The target was the Cpl-7 lysozyme C-terminal domain-containing protein of Parvibacter caecicola, represented by this sequence: MVADVIAGKYGNGQERREKLKAAGFDPDEVQAAVNRALTAEEPELPGAARDPADKYVCKTYVTKASALNVRTGPGTDSRKKAKAELTPDGQRHSNDEGQLLPGTRVTVSQVRRAGSDWWGLIPSGWIALEWHGAVYVK

The starting design was a 69-residue minibinder: MPPLSEDEIDRYLSELHNIVDDLDEPDSKAAIRLHRKLVAIKKGSGLAFTKEDLEEFERLKAKAKAARS

The two are predicted to dock like this:
Amino acid sequence: MVADVIAGKYGNGQERREKLKAAGFDPDEVQAAVNRALTAEEPELPGAARDPADKYVCKTYVTKASALNVRTGPGTDSRKKAKAELTPDGQRHSNDEGQLLPGTRVTVSQVRRAGSDWWGLIPSGWIALEWHGAVYVK
Amino acid sequence: MPPLSEDEIDRYLSELHNIVDDLDEPDSKAAIRLHRKLVAIKKGSGLAFTKEDLEEFERLKAKAKAARS
């Protein structure tokens, strides 16, 4: 049931509540289970088995995030760089906080996988390519 | 609340990603939960971005801004 709801089988909102009731389920209990499943840390899976090792490669991507941090290393535990710490080209394509503007071309020279997350090294530093299920480049 | 556009979802996702390391537990985990909920909404889960979610987003954003000062 919970997996089917997450996949969108029962619609959404009030329609979903009505369909669940008609199927003999408690809509409030199902919603709570869906919320728990969406907020739980993923169980440890063979990460390599879920994603191919070459999901992201060393090439030029275009950022799609509205403001993308450039960091000293992969991971959100790495310090965010200030604008002055970026290359001159990175400074031209970033806001006052040193975050890359959308539509910025970035050339990735190294890729680092961290669980289900992907990080890329560009001339100015490290950026998230994919983080917690959201894709930040195209 | 009206359904979010894809552009609005992407903006919220970027903002949540950008603030998570400015927050301590439990707020850092709250930001991640909200980010994951928005990903699920974008994928067609049928979940709604509620008024309570928006209030949580704004609370977390304000707290992250204060931590950067």

The site consisted mostly of target loops, which presented the aromatic W131, H132 and Y136 and the basic K64, R71 and K80, while strands contributed W119 and A128. In the starting design, binder helix 1 laid H17 and V20 against target W131 and paired D21 and D22 with positive charges. Helix 2 placed H35 and V39 along the target loop from W131 to Y136. Every structure below, and every gain, loss or tie, was computed rather than measured.

## Mutant 1: L13→M, L47→Q

Together, L13→M and L47→Q left predicted binding about as it was. Methionine kept the backbone hydrogen bond to target Y136 and added packing against A134, while glutamine gave up leucine's contact with target V34. These changes may have offset each other, and the starting design remained the current lead.

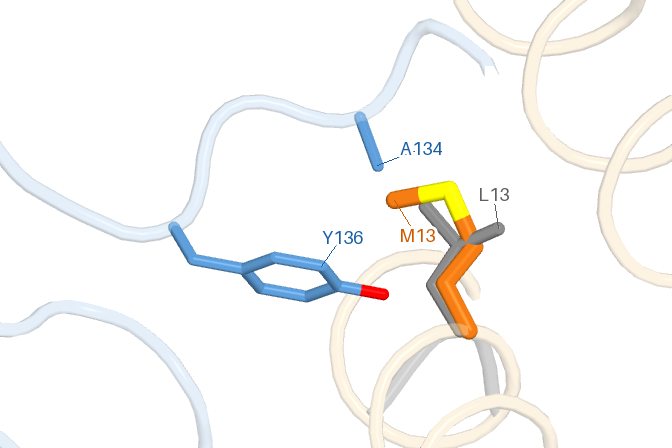
L13→M near target A134 and Y136, with the old side chain gray, the new one orange and target residues blue. These views use one predicted model apiece and draw its polar contacts as dashes; the text goes by what most predictions agree on, which may be fewer bonds.

## Mutant 2: H17→Q, H35→K

For H17→Q with H35→K, the computed result was a loss relative to the current lead. Both histidines had rested against target aromatic rings, and binder H35 had also hydrogen-bonded to target Y136. The mutant could not be placed reliably. Flexible polar chains may have been poor substitutes for rings, though neither edit could be blamed alone.

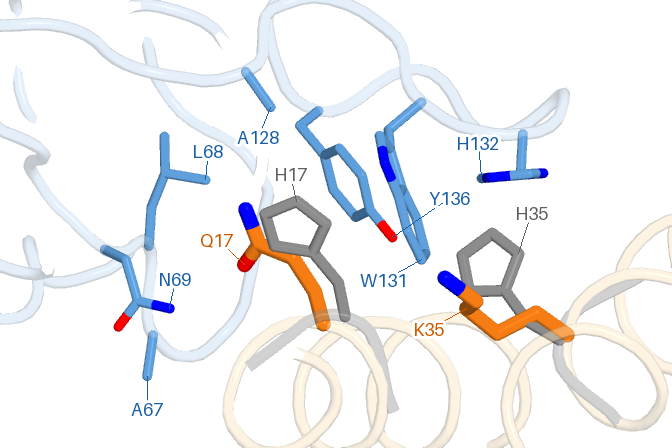
H17→Q and H35→K laid onto the earlier pose, near target W131, H132 and Y136.

## Mutant 3: H17→L

Adding H17→L was expected to make binding much tighter. Histidine had touched target W119, W131 and Y136; leucine kept the latter two and gained a backbone hydrogen bond to target R71. Binder N18 moved its hydrogen bond from the side chain of target N69 to its backbone, and binder S14 lost its bond to target S66.

This aromatic pocket probably suited a sizeable nonpolar group, which avoids the cost of burying histidine's polar nitrogens. The mutant became the current lead.

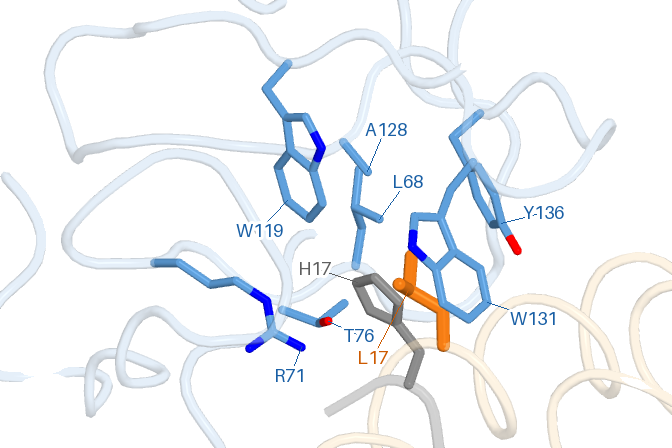
H17→L among target R71, W119, W131 and Y136.

## Mutant 4: L17→T

Relative to the current lead, L17→T made a far poorer predicted binder. Leucine had lain against target W131 and Y136, whereas threonine yielded no dependable arrangement of the complex. Being shorter and hydroxylated, it probably underfilled the pocket and brought polarity back into it.

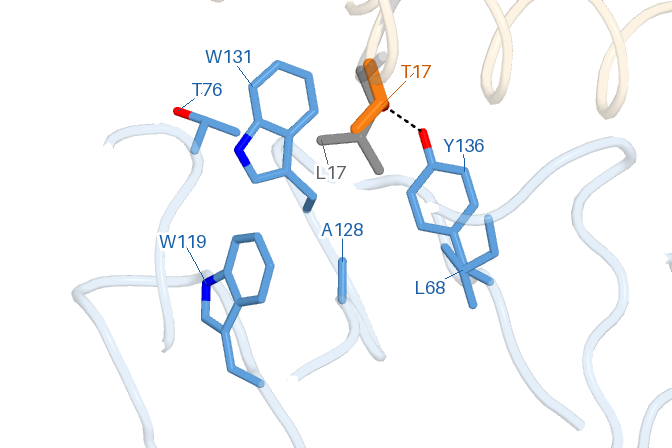
L17→T beside target W119, W131 and Y136.

## Mutant 5: R11→M, D22→S

The mutant carrying R11→M and D22→S came out behind the current lead in the predictions. Methionine only grazed target S66, where arginine had packed, and serine could not sustain the salt bridge to target K80. Binder L17 also lost its backbone bond to target R71. This pairing alone could not separate the two effects.

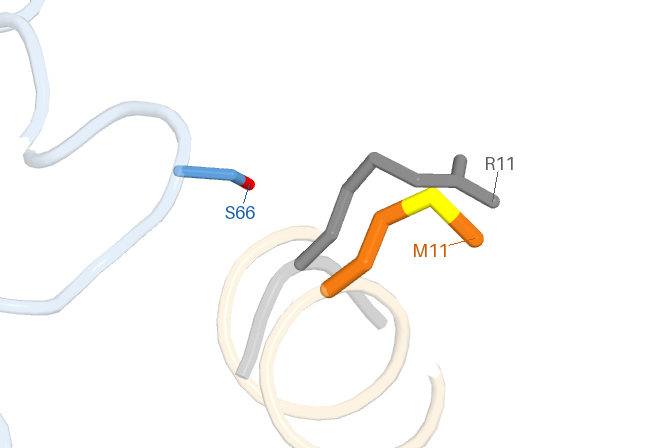
R11→M beside target S66.

## Mutant 6: D22→S

On its own, D22→S reduced predicted binding. The salt bridge to target K80 again disappeared, as did the bond between binder L17 and target R71. The edit was thus sufficient for a loss, suggesting that a negative charge opposite the lysine was useful.

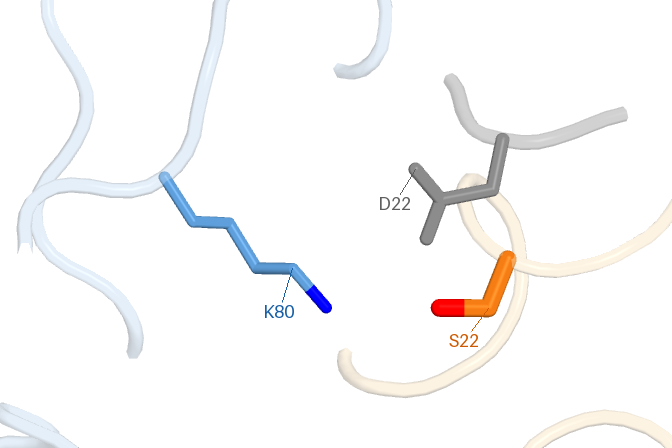
D22→S beside target K80.

## Mutant 7: D21→T, I32→R

Modelling D21→T with I32→R gave a large loss relative to the current lead. Aspartate's salt bridges to target R71 and K80 gave way to hydrogen bonds with R71 and the T76 backbone. Arginine settled against target W131 and H132, which isoleucine had hardly reached. The new contacts perhaps failed to repay the lost charge pairing, although the arginine might have carried its own cost.

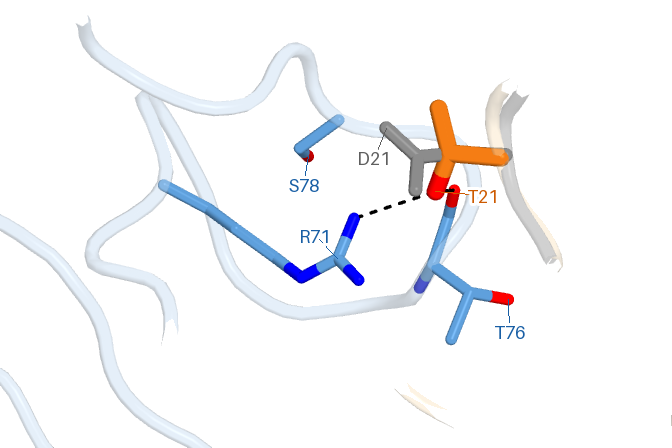
D21→T near target R71, T76 and S78, with the old binder laid onto the new pose.

## Mutant 8: K29→R, K43→E, F57→Y

Introducing K29→R, K43→E and F57→Y was predicted to tighten binding. Binder positions 29 and 57 had no persistent target contact before or after, and position 43 still only brushed target G133. The binder shifted, restoring its S14 bond to the target S66 backbone and bringing its R36 against target H132, while its R11 packing and an N18 bond were lost. Contacts at the edited positions did not explain the gain. All three edits were carried forward.

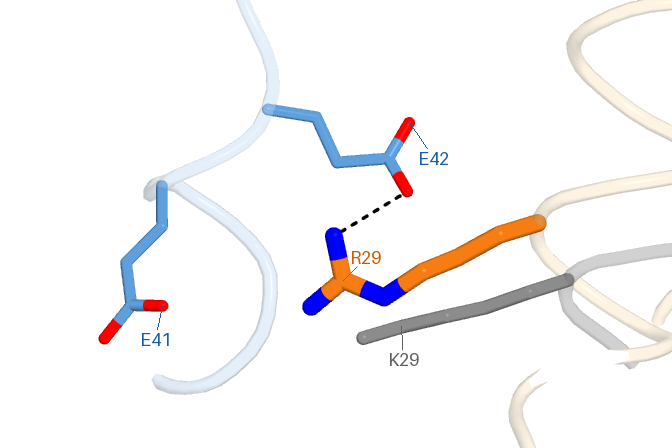
K29→R with target E41 and E42.

## Mutant 9: D21→W

Compared with the current lead, D21→W produced a much poorer binder in the model. Aspartate had bridged target R71 and K80, and with tryptophan no trustworthy placement emerged. A bulky, neutral ring cannot pair with those charges and may also have crowded the loop.

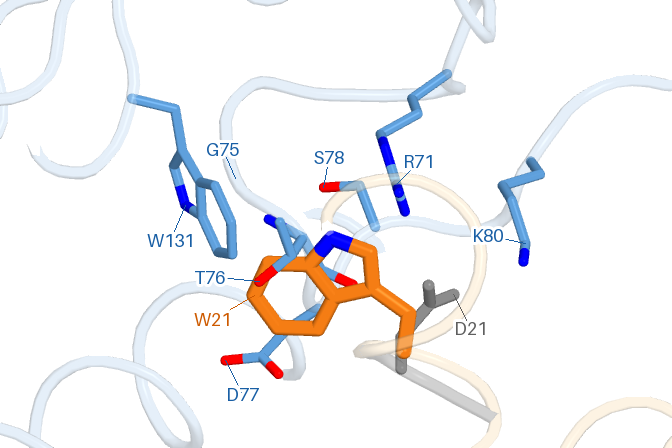
D21→W laid onto the earlier pose, near target R71, T76 and K80.

## Mutant 10: S14→T, E43→R

With S14→T and E43→R, the design was predicted to come out ahead of the current lead. Threonine exchanged serine's hydrogen bond to the target S66 backbone for packing against A67, plausibly through its extra methyl group. Arginine, a long hydrogen-bond donor, reached the backbone of target G133, a residue glutamate had only skimmed. Either edit might have supplied the gain, and both were kept.

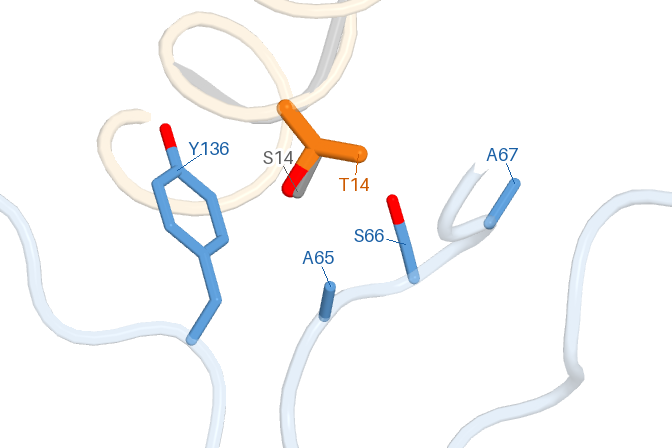
S14→T near target A65, S66 and A67, with the old binder laid onto the new pose.

## Mutant 11: L17→H, V39→T, L47→Q

The combination of L17→H, V39→T and L47→Q sharply reduced predicted binding. Histidine regained target W119 but lacked the current lead's A128 contact and backbone bond to R71. Threonine retained target G133 but lost A134, and binder position 47 made no lasting contact either way. The result agreed with the earlier preference for leucine over histidine, without isolating it.

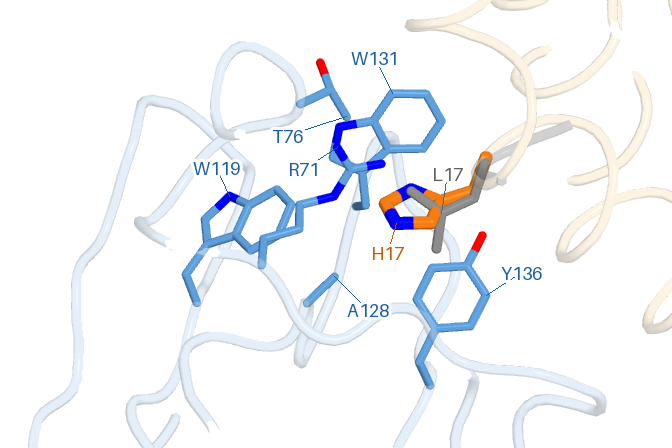
L17→H among target W119, A128, W131 and Y136, with the old binder laid onto the new pose.

## Mutant 12: R11→N

For R11→N, computed binding showed a large loss against the current lead. Arginine had only lightly touched target S66, and asparagine held no contact. The binder moved, however, and its T14, L17 and N18 lost interactions with target A67, R71 and N69, respectively. Asparagine is a poor helix former and may have unsettled helix 1.

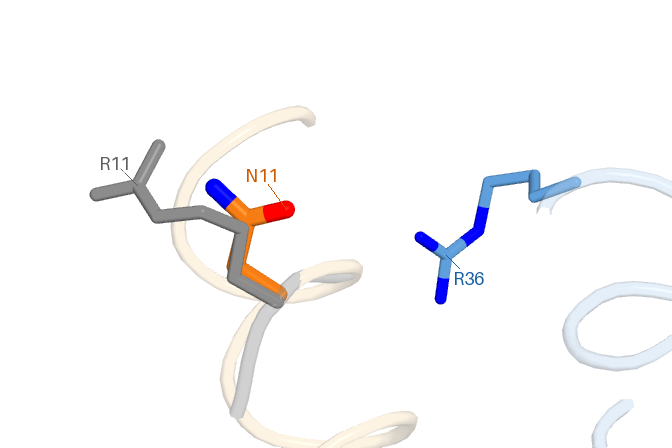
R11→N with the target's R36, the old binder laid onto the new pose.

## Mutant 13: P3→K, L16→D, I19→V

Adding P3→K, L16→D and I19→V was expected to make binding much weaker. Binder P3 and L16 had no regular target partner and I19 scarcely met target K80, yet the mutant's position became uncertain. Direct contacts offered little explanation; a charge replacing L16 might have disturbed the binder's own fold.

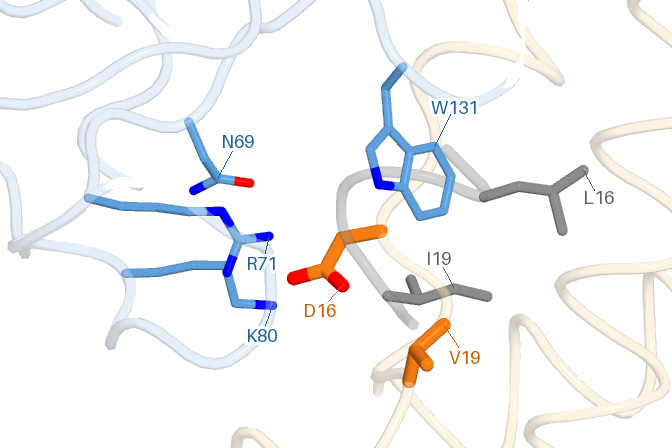
I19→V and L16→D laid onto the earlier pose, with target N69, R71, K80 and W131.

## Mutant 14: G46→S

Relative to the current lead, G46→S gave a roughly equivalent predicted binder. Neither residue engaged the target consistently, and this binder loop apparently had room for a small side chain. The edit was not retained.

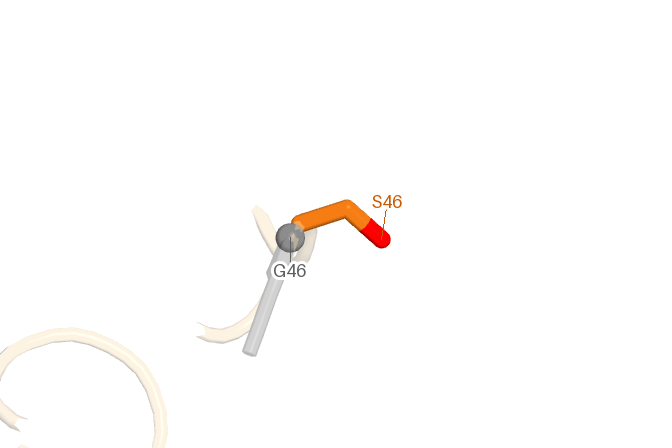
G46→S with the old binder laid onto the new pose and no target residue near enough to draw.

## Mutant 15: V20→I

The V20→I mutant fell far behind the current lead in predicted binding. Isoleucine touched target T76 and W131 just as valine had, but the binder shifted, separating its I32 from target W131 and its R36 from target H132. In a snug site, one extra carbon may have been enough to lever helix 2 away.

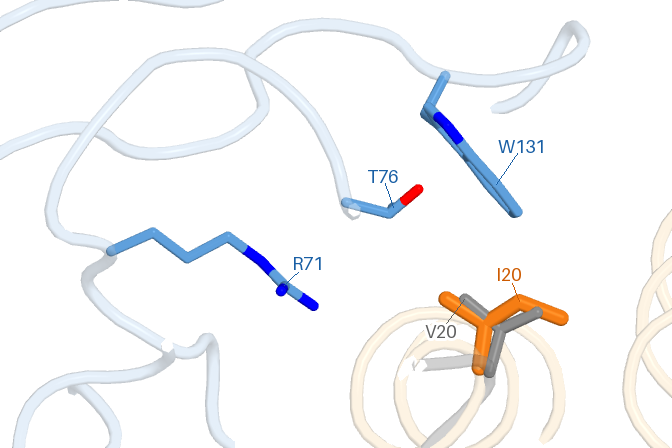
V20→I near target R71, T76 and W131, with the old binder laid onto the new pose.

## Mutant 16: R11→A, S45→T

In effect, R11→A and S45→T left modelled binding unchanged. The pose shifted, but alanine grazed target S66 as arginine had, and binder position 45 still lacked a stable partner. Tolerance of helix-friendly alanine suggested that the asparagine result reflected helix stability more than lost charge. The current lead stood.

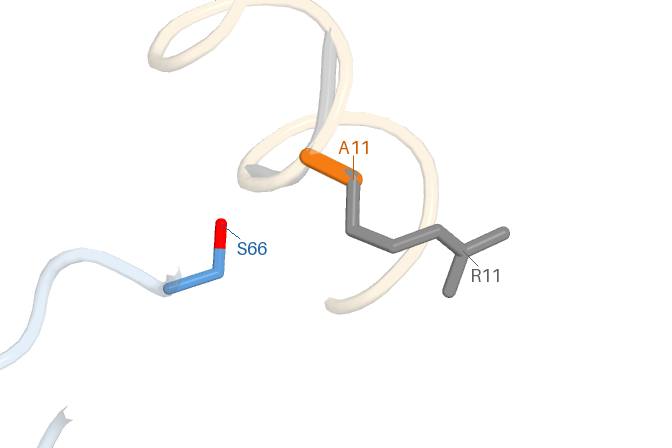
R11→A beside target S66, with the old binder laid onto the new pose.

## Mutant 17: L17→A, I32→L, A48→M

The prediction for L17→A, I32→L and A48→M was a large loss relative to the current lead. Binder L17 had nestled against target A128, W131 and Y136, and binder I32 against target W131 and H132, while A48 had no steady partner. No reliable complex was obtained. A cavity left by alanine was a plausible cause, although the other edits may have contributed.

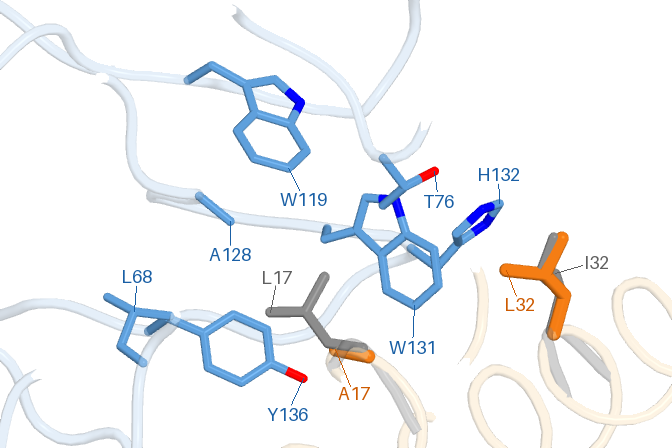
L17→A and I32→L laid onto the earlier pose, near target A128, W131, H132 and Y136.

## Mutant 18: L13→F, N18→M

Introducing L13→F and N18→M was predicted to weaken binding greatly. Leucine had contacted target A134 and Y136, and asparagine target A67, N69 and K80; the mutant's placement was unresolved. Phenylalanine may have been too bulky, and methionine's side chain could not be expected to reproduce the amide's hydrogen bond to the target A67 backbone.

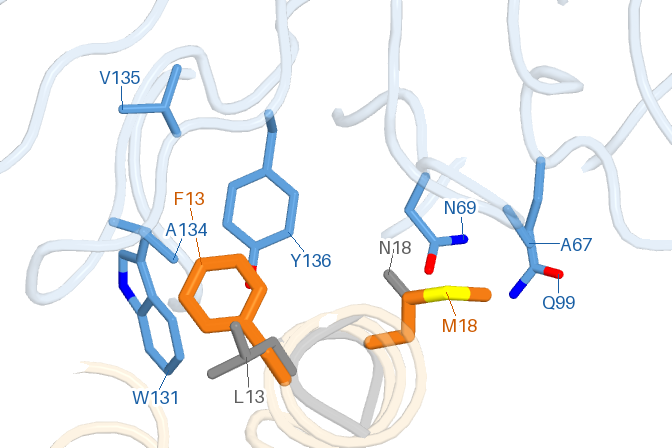
N18→M and L13→F laid onto the earlier pose, near target A67, N69, A134 and Y136.

## The resulting design and the target's preferences

The best design overall was mutant 10: MPPLSEDEIDRYLTELLNIVDDLDEPDSRAAIRLHRKLVAIKRGSGLAFTKEDLEEYERLKAKAKAARS

It differed from the start by S14→T, H17→L, K29→R, K43→R and F57→Y, with far better predicted binding and a confidently modelled interface.

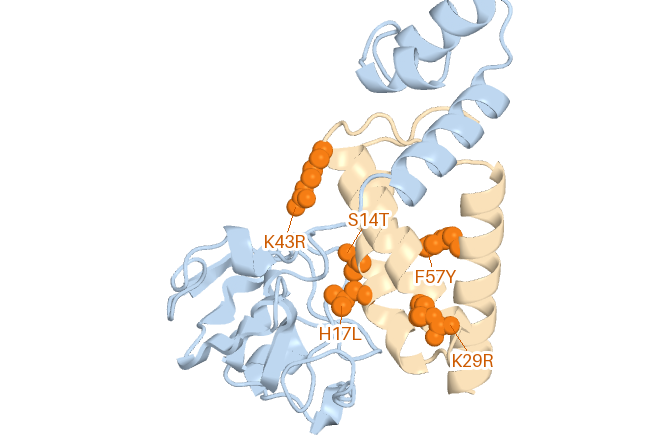
The whole final complex, with the target pale blue, the binder pale orange and side chains that differ from the start as orange spheres.

The predictions favored a closely fitted nonpolar centre on binder helix 1: leucine at 17 against target A128, W131 and Y136, and valine at 20 against target T76 and W131. Beside it, they favored aspartates at binder positions 21 and 22, facing the positive patch of target R71 and K80. Support for the remaining positions came from contacts and combined edits. Binder L13 and T14 supplied compact packing and N18 a hydrogen-bonding amide, while I32, H35, R36 and V39 covered the target's W131 loop and binder R43 donated a hydrogen bond to its backbone.

The predictions argued against polar or small residues at binder position 17, extra bulk at 20, removal of either acidic charge, and asparagine at 11. The last of these suggested that even a position with little target contact should preserve the helix that carries the interface.